# Designing a minibinder against YofA

The target was the HTH-type transcriptional regulator YofA from Streptococcus.

Target sequence: MNFNDMSIFVTIYETRSINKSSKILQYAQSNLSARLKVLETELDTKLFYRKYNGLVPTKSGDLFYQFCKETSNNLEKLKKNVKPRKYPS

Starting binder: DDDDSSSSSSSSSSSSYDRLLRIYRKIKRYFRKFVSELAEKFEAAEDDDDERERLIRRAERQLVRILAKYFKLMVRIERFSEEEEKKRAKKK

All structures and binding outcomes here were computed, not measured.

## Around the target's L75 and L43

The first variant combined V to F at position 35, in the binder's first helix, with E to K at position 60, in its second. It came out ahead in the prediction and became the incumbent. V35 had touched the target's N74, while the larger ring also reached T71 and L75. K60 gave up a salt bridge to target K79 but kept L75 and added F3. Broader packing may have helped, though neither mutation was tested alone.

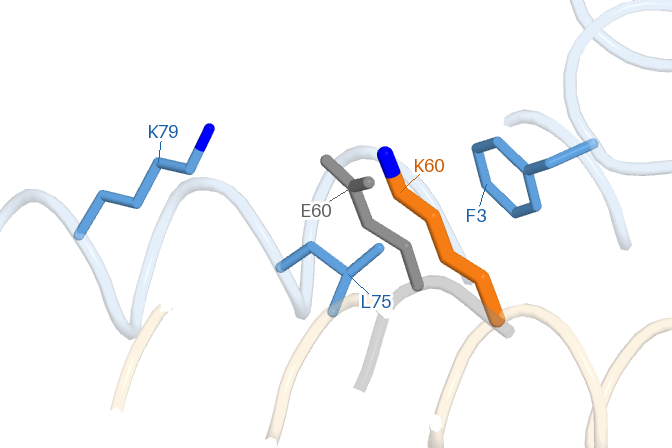
E to K at position 60 with target F3, L75 and K79; in close-ups, the old side chain is gray, the new one orange and target residues blue. Each close-up shows one of several predicted models, with close polar atoms joined by dashes; a bond that most other predictions lack is treated as absent in the text.

K to I at position 72, in the second helix, left the prediction about level, and the incumbent stayed. Isoleucine held on to the target's L43 and let go of E42, suggesting that the lysine's charge mattered little here.

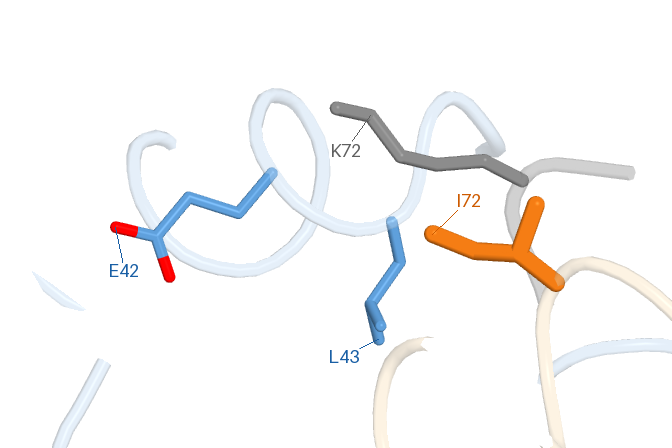
K to I at position 72, with target E42 and L43.

A to K at position 68 came out ahead in the prediction and was kept. Alanine had only grazed the target's M1 and L43, whereas lysine's long chain lay against M1. Later models also showed it forming a salt bridge with nearby target E42.

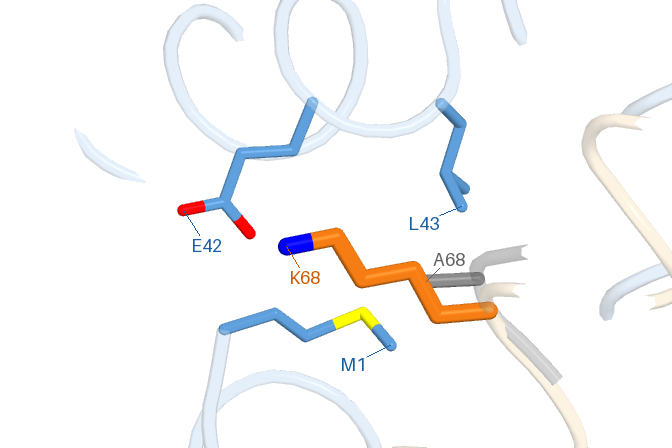
A to K at position 68, with target M1, E42 and L43.

## The target's C-terminal end

With E to G at position 46, in the loop between the binder's helices, the prediction hardly moved, so the glutamate stayed. Glycine lost a salt bridge to target K83 and only brushed V82. That peripheral charge pair seemed dispensable.

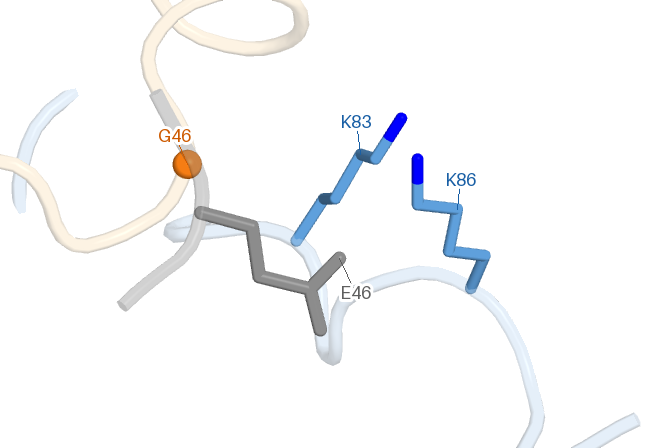
E to G at position 46, with target K83 and K86.

F to S at position 42, late in the first helix, came out behind in the prediction. The ring had covered the target's L78 and V82, while small, polar serine scarcely reached L78. This patch probably needed hydrophobic cover.

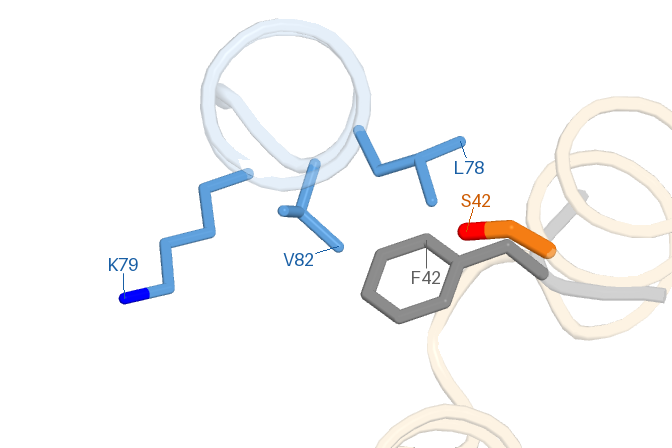
F to S at position 42, with target L78, K79 and V82.

The next variant carried Y to V at position 24, F to I at position 42 and E to K at position 43. It drew level in the prediction and was not adopted. V24 lost the tyrosine's hydrogen bond to target Q66 and its packing on F67, and position 43 made no lasting contact either way. Unlike serine, I42 still covered target V82. New contacts elsewhere, including binder Y70 against target F67, may have offset the losses.

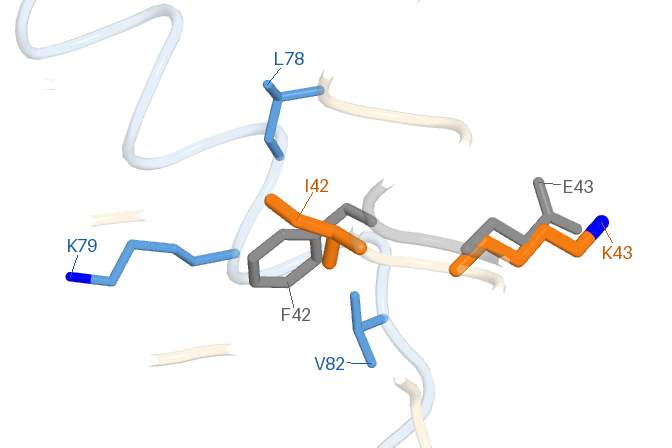
F to I at position 42 and E to K at position 43, with target L78, K79 and V82.

## The face around the target's F67 and E70

L to I at position 67, in the second helix, came out ahead in the prediction and gave a new incumbent. Both isomers sat against the target's M6, F64 and F67. Elsewhere, binder F31 gained target E70 and T71, and binder K68 packed against target E42, so the different branching may have settled the helices more snugly.

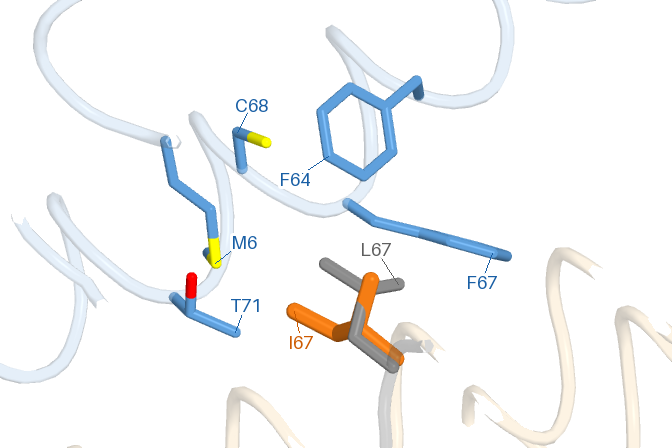
L to I at position 67, with target M6, F64, F67, C68 and T71.

Pairing I to Q at position 27 with K to V at position 72 put the design far behind in the prediction. Polar Q27, in the first helix, lost its hold on target F67, and binder K28 lost its salt bridge to target E70. V72 kept target L43 but could not hydrogen-bond to E42's backbone. Since isoleucine had been tolerated at 72, position 27 was the likelier cause, though this was not isolated.

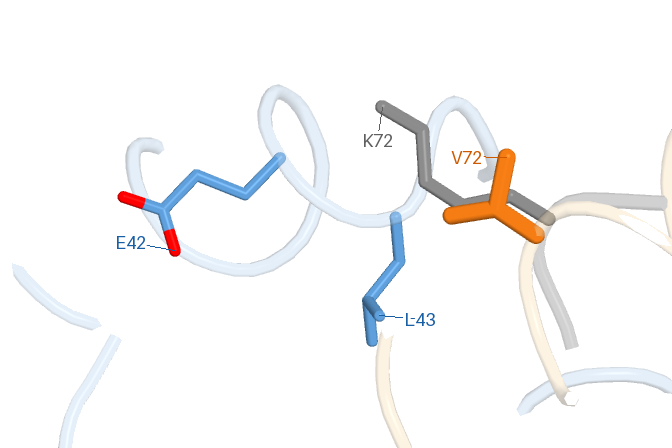
K to V at position 72, with target E42 and L43.

F to Y at position 35 came out behind in the prediction. Tyrosine kept the target's N74 but lost T71 and L75, and binder Y24 and I27 slipped off target F67. The added hydroxyl may have been hard to accommodate, displacing the first helix.

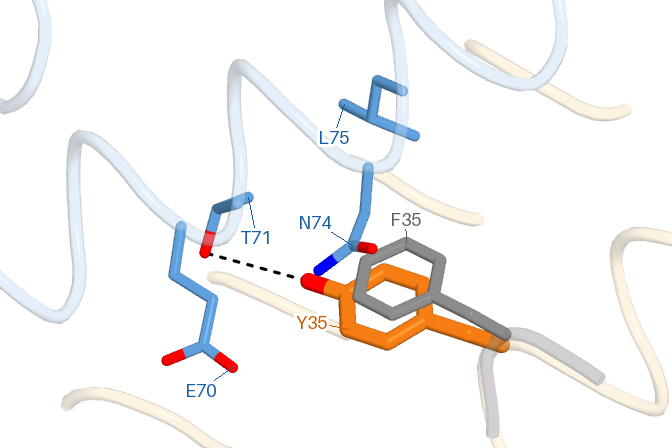
F to Y at position 35, with target E70, T71, N74 and L75.

The prediction also put K to Y at position 28 behind the incumbent. Lysine had lain along the target's E70 and paired with its charge. Neutral tyrosine made no stable contact, and the lost salt bridge was a plausible reason.

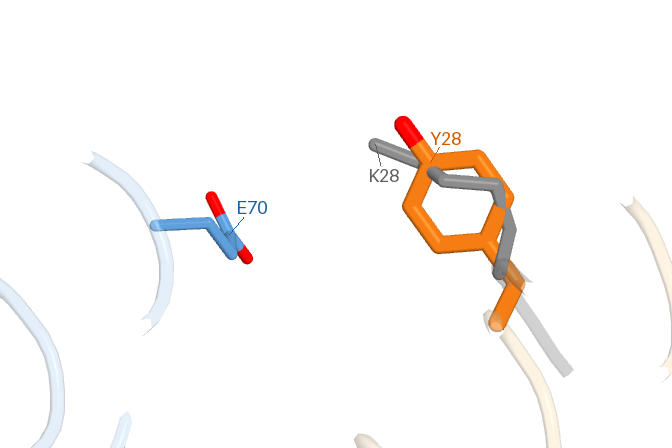
K to Y at position 28, with target E70.

## Along the rim

R to I at position 52, early in the second helix, came out behind in the prediction. Arginine had reached the target's V82, and the shorter isoleucine did not. The distant salt bridge from binder K28 to target E70 vanished too, hinting at a wider shift.

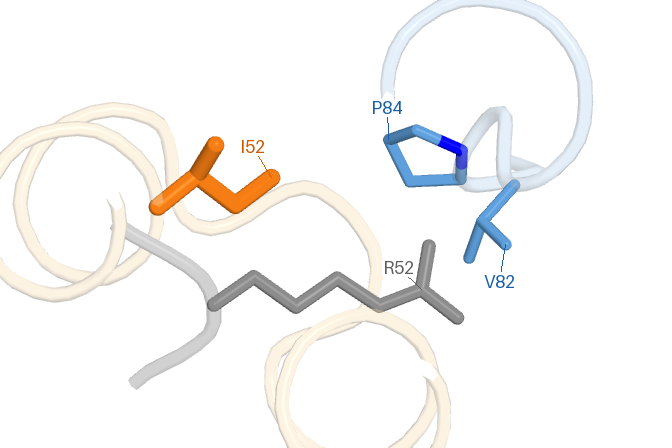
R to I at position 52, with target V82 and P84.

A variant with I to V at position 27, L to Y at position 38 and K to R at position 68 fell behind in the prediction. Each kept its target partners: F67 for V27, L78 for Y38, and M1 and E42 for R68. Binder F31 lost target E70, but the contacts otherwise explained little.

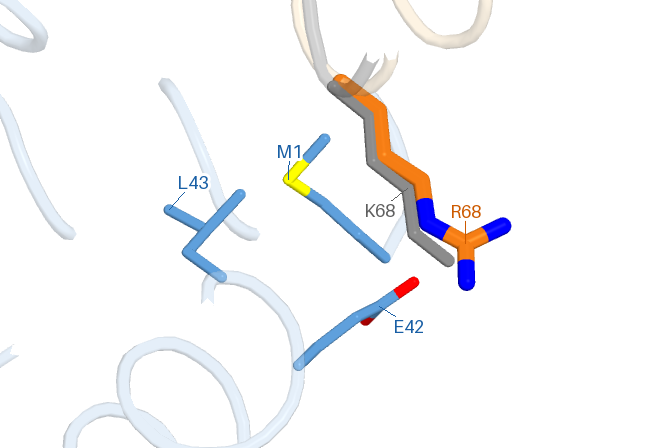
K to R at position 68, with target M1, E42 and L43.

Together, M to L at position 74 and E to N at position 78, both in the second helix, came out behind in the prediction. Leucine touched the target's L63 and F67 as methionine had, while asparagine lost a faint contact with K59. Binder K28 and F31 also left target E70, and neither mutation could be singled out.

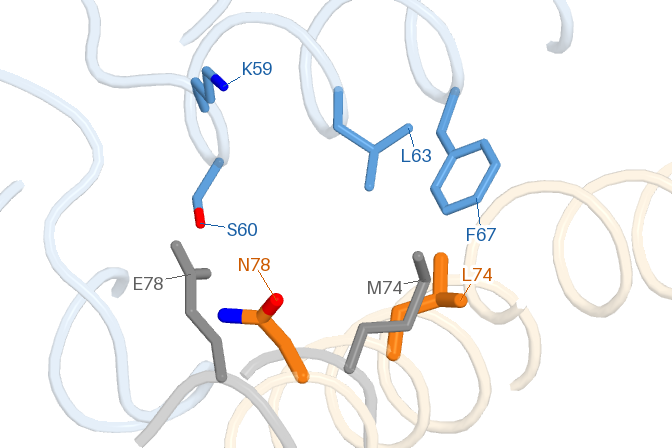
M to L at position 74 and E to N at position 78, with target K59, S60, L63 and F67.

F to Y at position 35 returned alongside I to T at position 56, and the pair landed behind in the prediction. Y35 again lost the target's T71 and L75. In the second helix, threonine retained only a glancing touch on target K79, giving up those on L75 and L78. The earlier result suggested that the tyrosine could account for the setback.

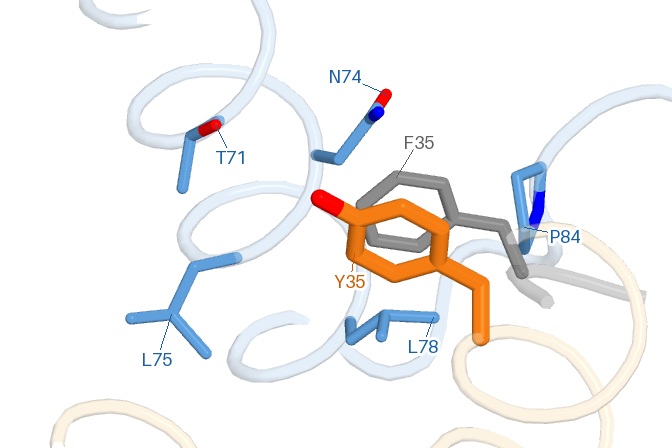
F to Y at position 35, with target T71, N74, L75, L78 and P84.

## Near the target's L43 and N terminus

K to Y at position 72 came out behind in the prediction. The ring moved onto the target's D44, abandoning L43 and the hydrogen bond to E42's backbone. The tolerated isoleucine had kept L43, so that packing was probably the more important loss.

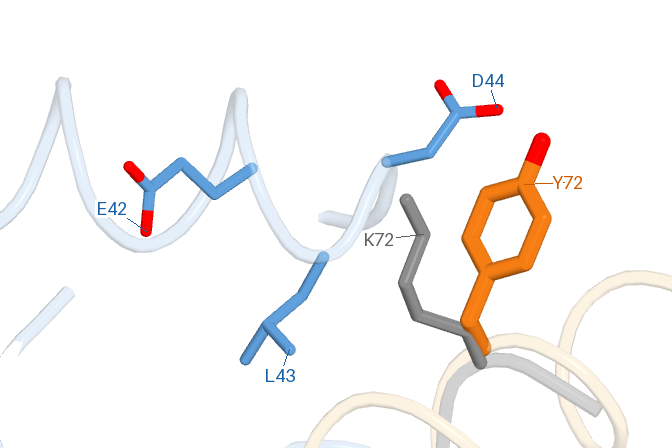
K to Y at position 72, with target E42, L43 and D44.

D to G at position 47, D to E at position 49 and F to M at position 71 together came out ahead in the prediction, and all were carried forward. Positions 47 and 49, in the loop and the start of the second helix, had no lasting target contact before or after. M71 kept the target's L43, S60, L63, F64 and F67 while releasing T45 and L47. Flexible methionine may have fitted this pocket better, or glycine may have eased the binder's turn.

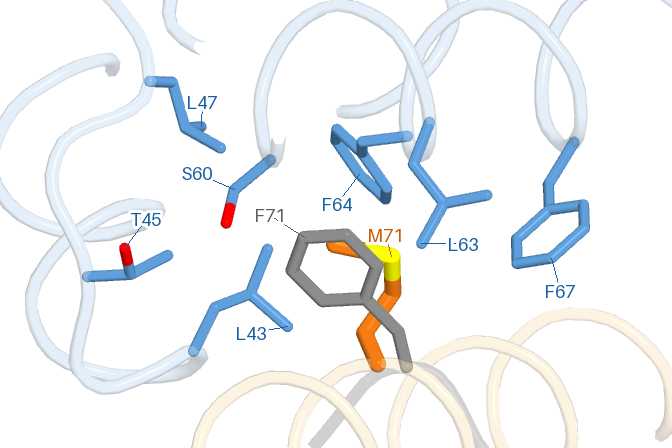
F to M at position 71, with target L43, T45, L47, S60, L63, F64 and F67.

V to M at position 64, in the second helix, trailed the incumbent in the prediction. Methionine kept the target's M1, N2 and F3 and added M6, but binder F31 lost target T71. The longer side chain may have crowded the site.

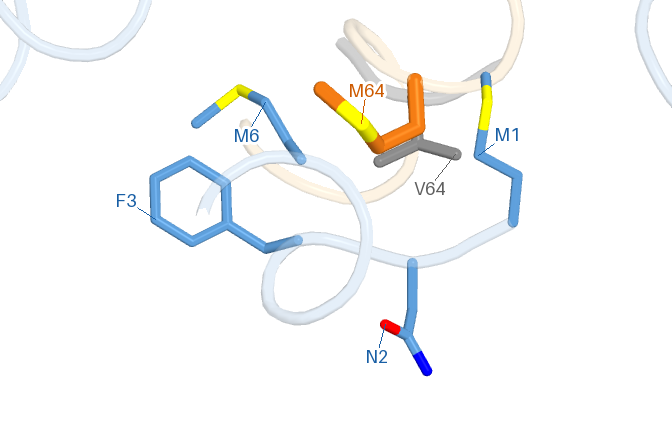
V to M at position 64, with target M1, N2, F3 and M6.

## The first helix and its neighbors

R to K at position 19 with A to L at position 59 came out far behind in the prediction. Position 19 stayed clear of the target. L59, in the second helix, just brushed target L75 and L78, while binder F35 lost target T71 and binder K28 lost target E70. The added bulk may have pushed the first helix aside, though it was not tested separately.

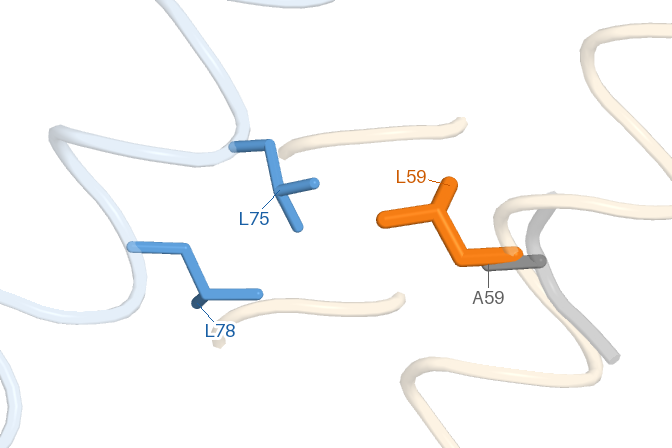
A to L at position 59, with target L75 and L78.

Tried on the newer incumbent, K to Y at position 28 again came out behind in the prediction. This time the ring did rest on the target's E70, but it offered no salt bridge. Both attempts pointed to the value of the positive charge.

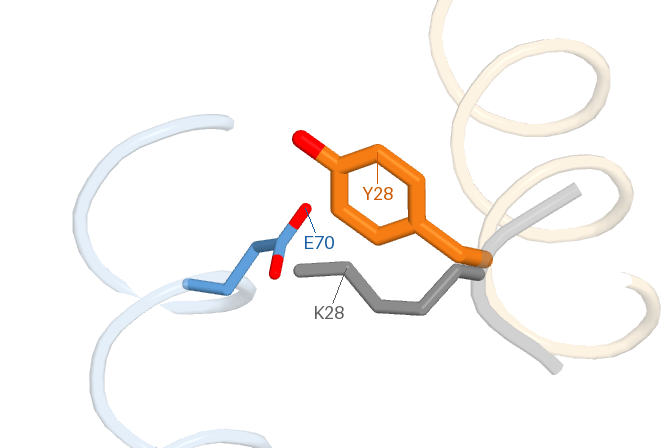
K to Y at position 28, with target E70.

## What YofA wants from a binder

The best design came out far ahead of the start in the prediction, with a confidently modelled interface. It carried F35, G47, E49, K60, I67, K68 and M71.

Final binder: DDDDSSSSSSSSSSSSYDRLLRIYRKIKRYFRKFFSELAEKFEAAEGDEDERERLIRRAKRQLVRIIKKYMKLMVRIERFSEEEEKKRAKKK

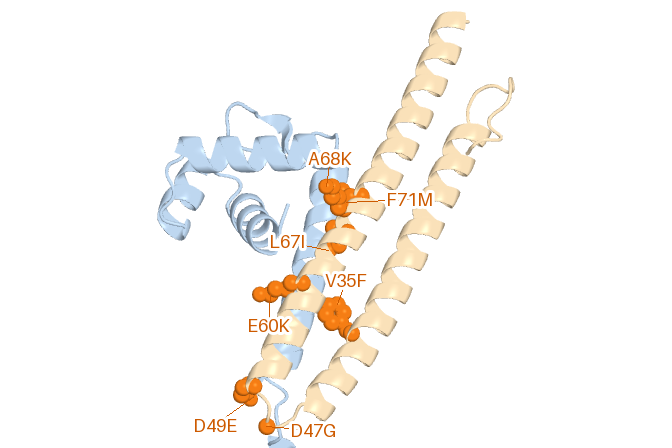
The final complex, with the target pale blue, the binder pale orange and side chains that differ from the start as orange spheres.

The predictions favored a hydrophobic center, with binder I67 and M71 against the target's F64 and F67, and a compact V64 beside its N terminus. Along the first helix, they favored hydrophobic residues at 27 for target F67, at 35 for T71 and L75, and at 42 for L78 and V82.

At the edges, they favored lysine at 28 and 68, opposite target E70 and E42, a long side chain at 52, and one at 72 that stayed on target L43.

They disfavored tyrosine at 28, 35 and 72, serine at 42 and methionine at 64. Glutamine at 27 and leucine at 59 also looked worth avoiding, although each was seen only alongside another mutation.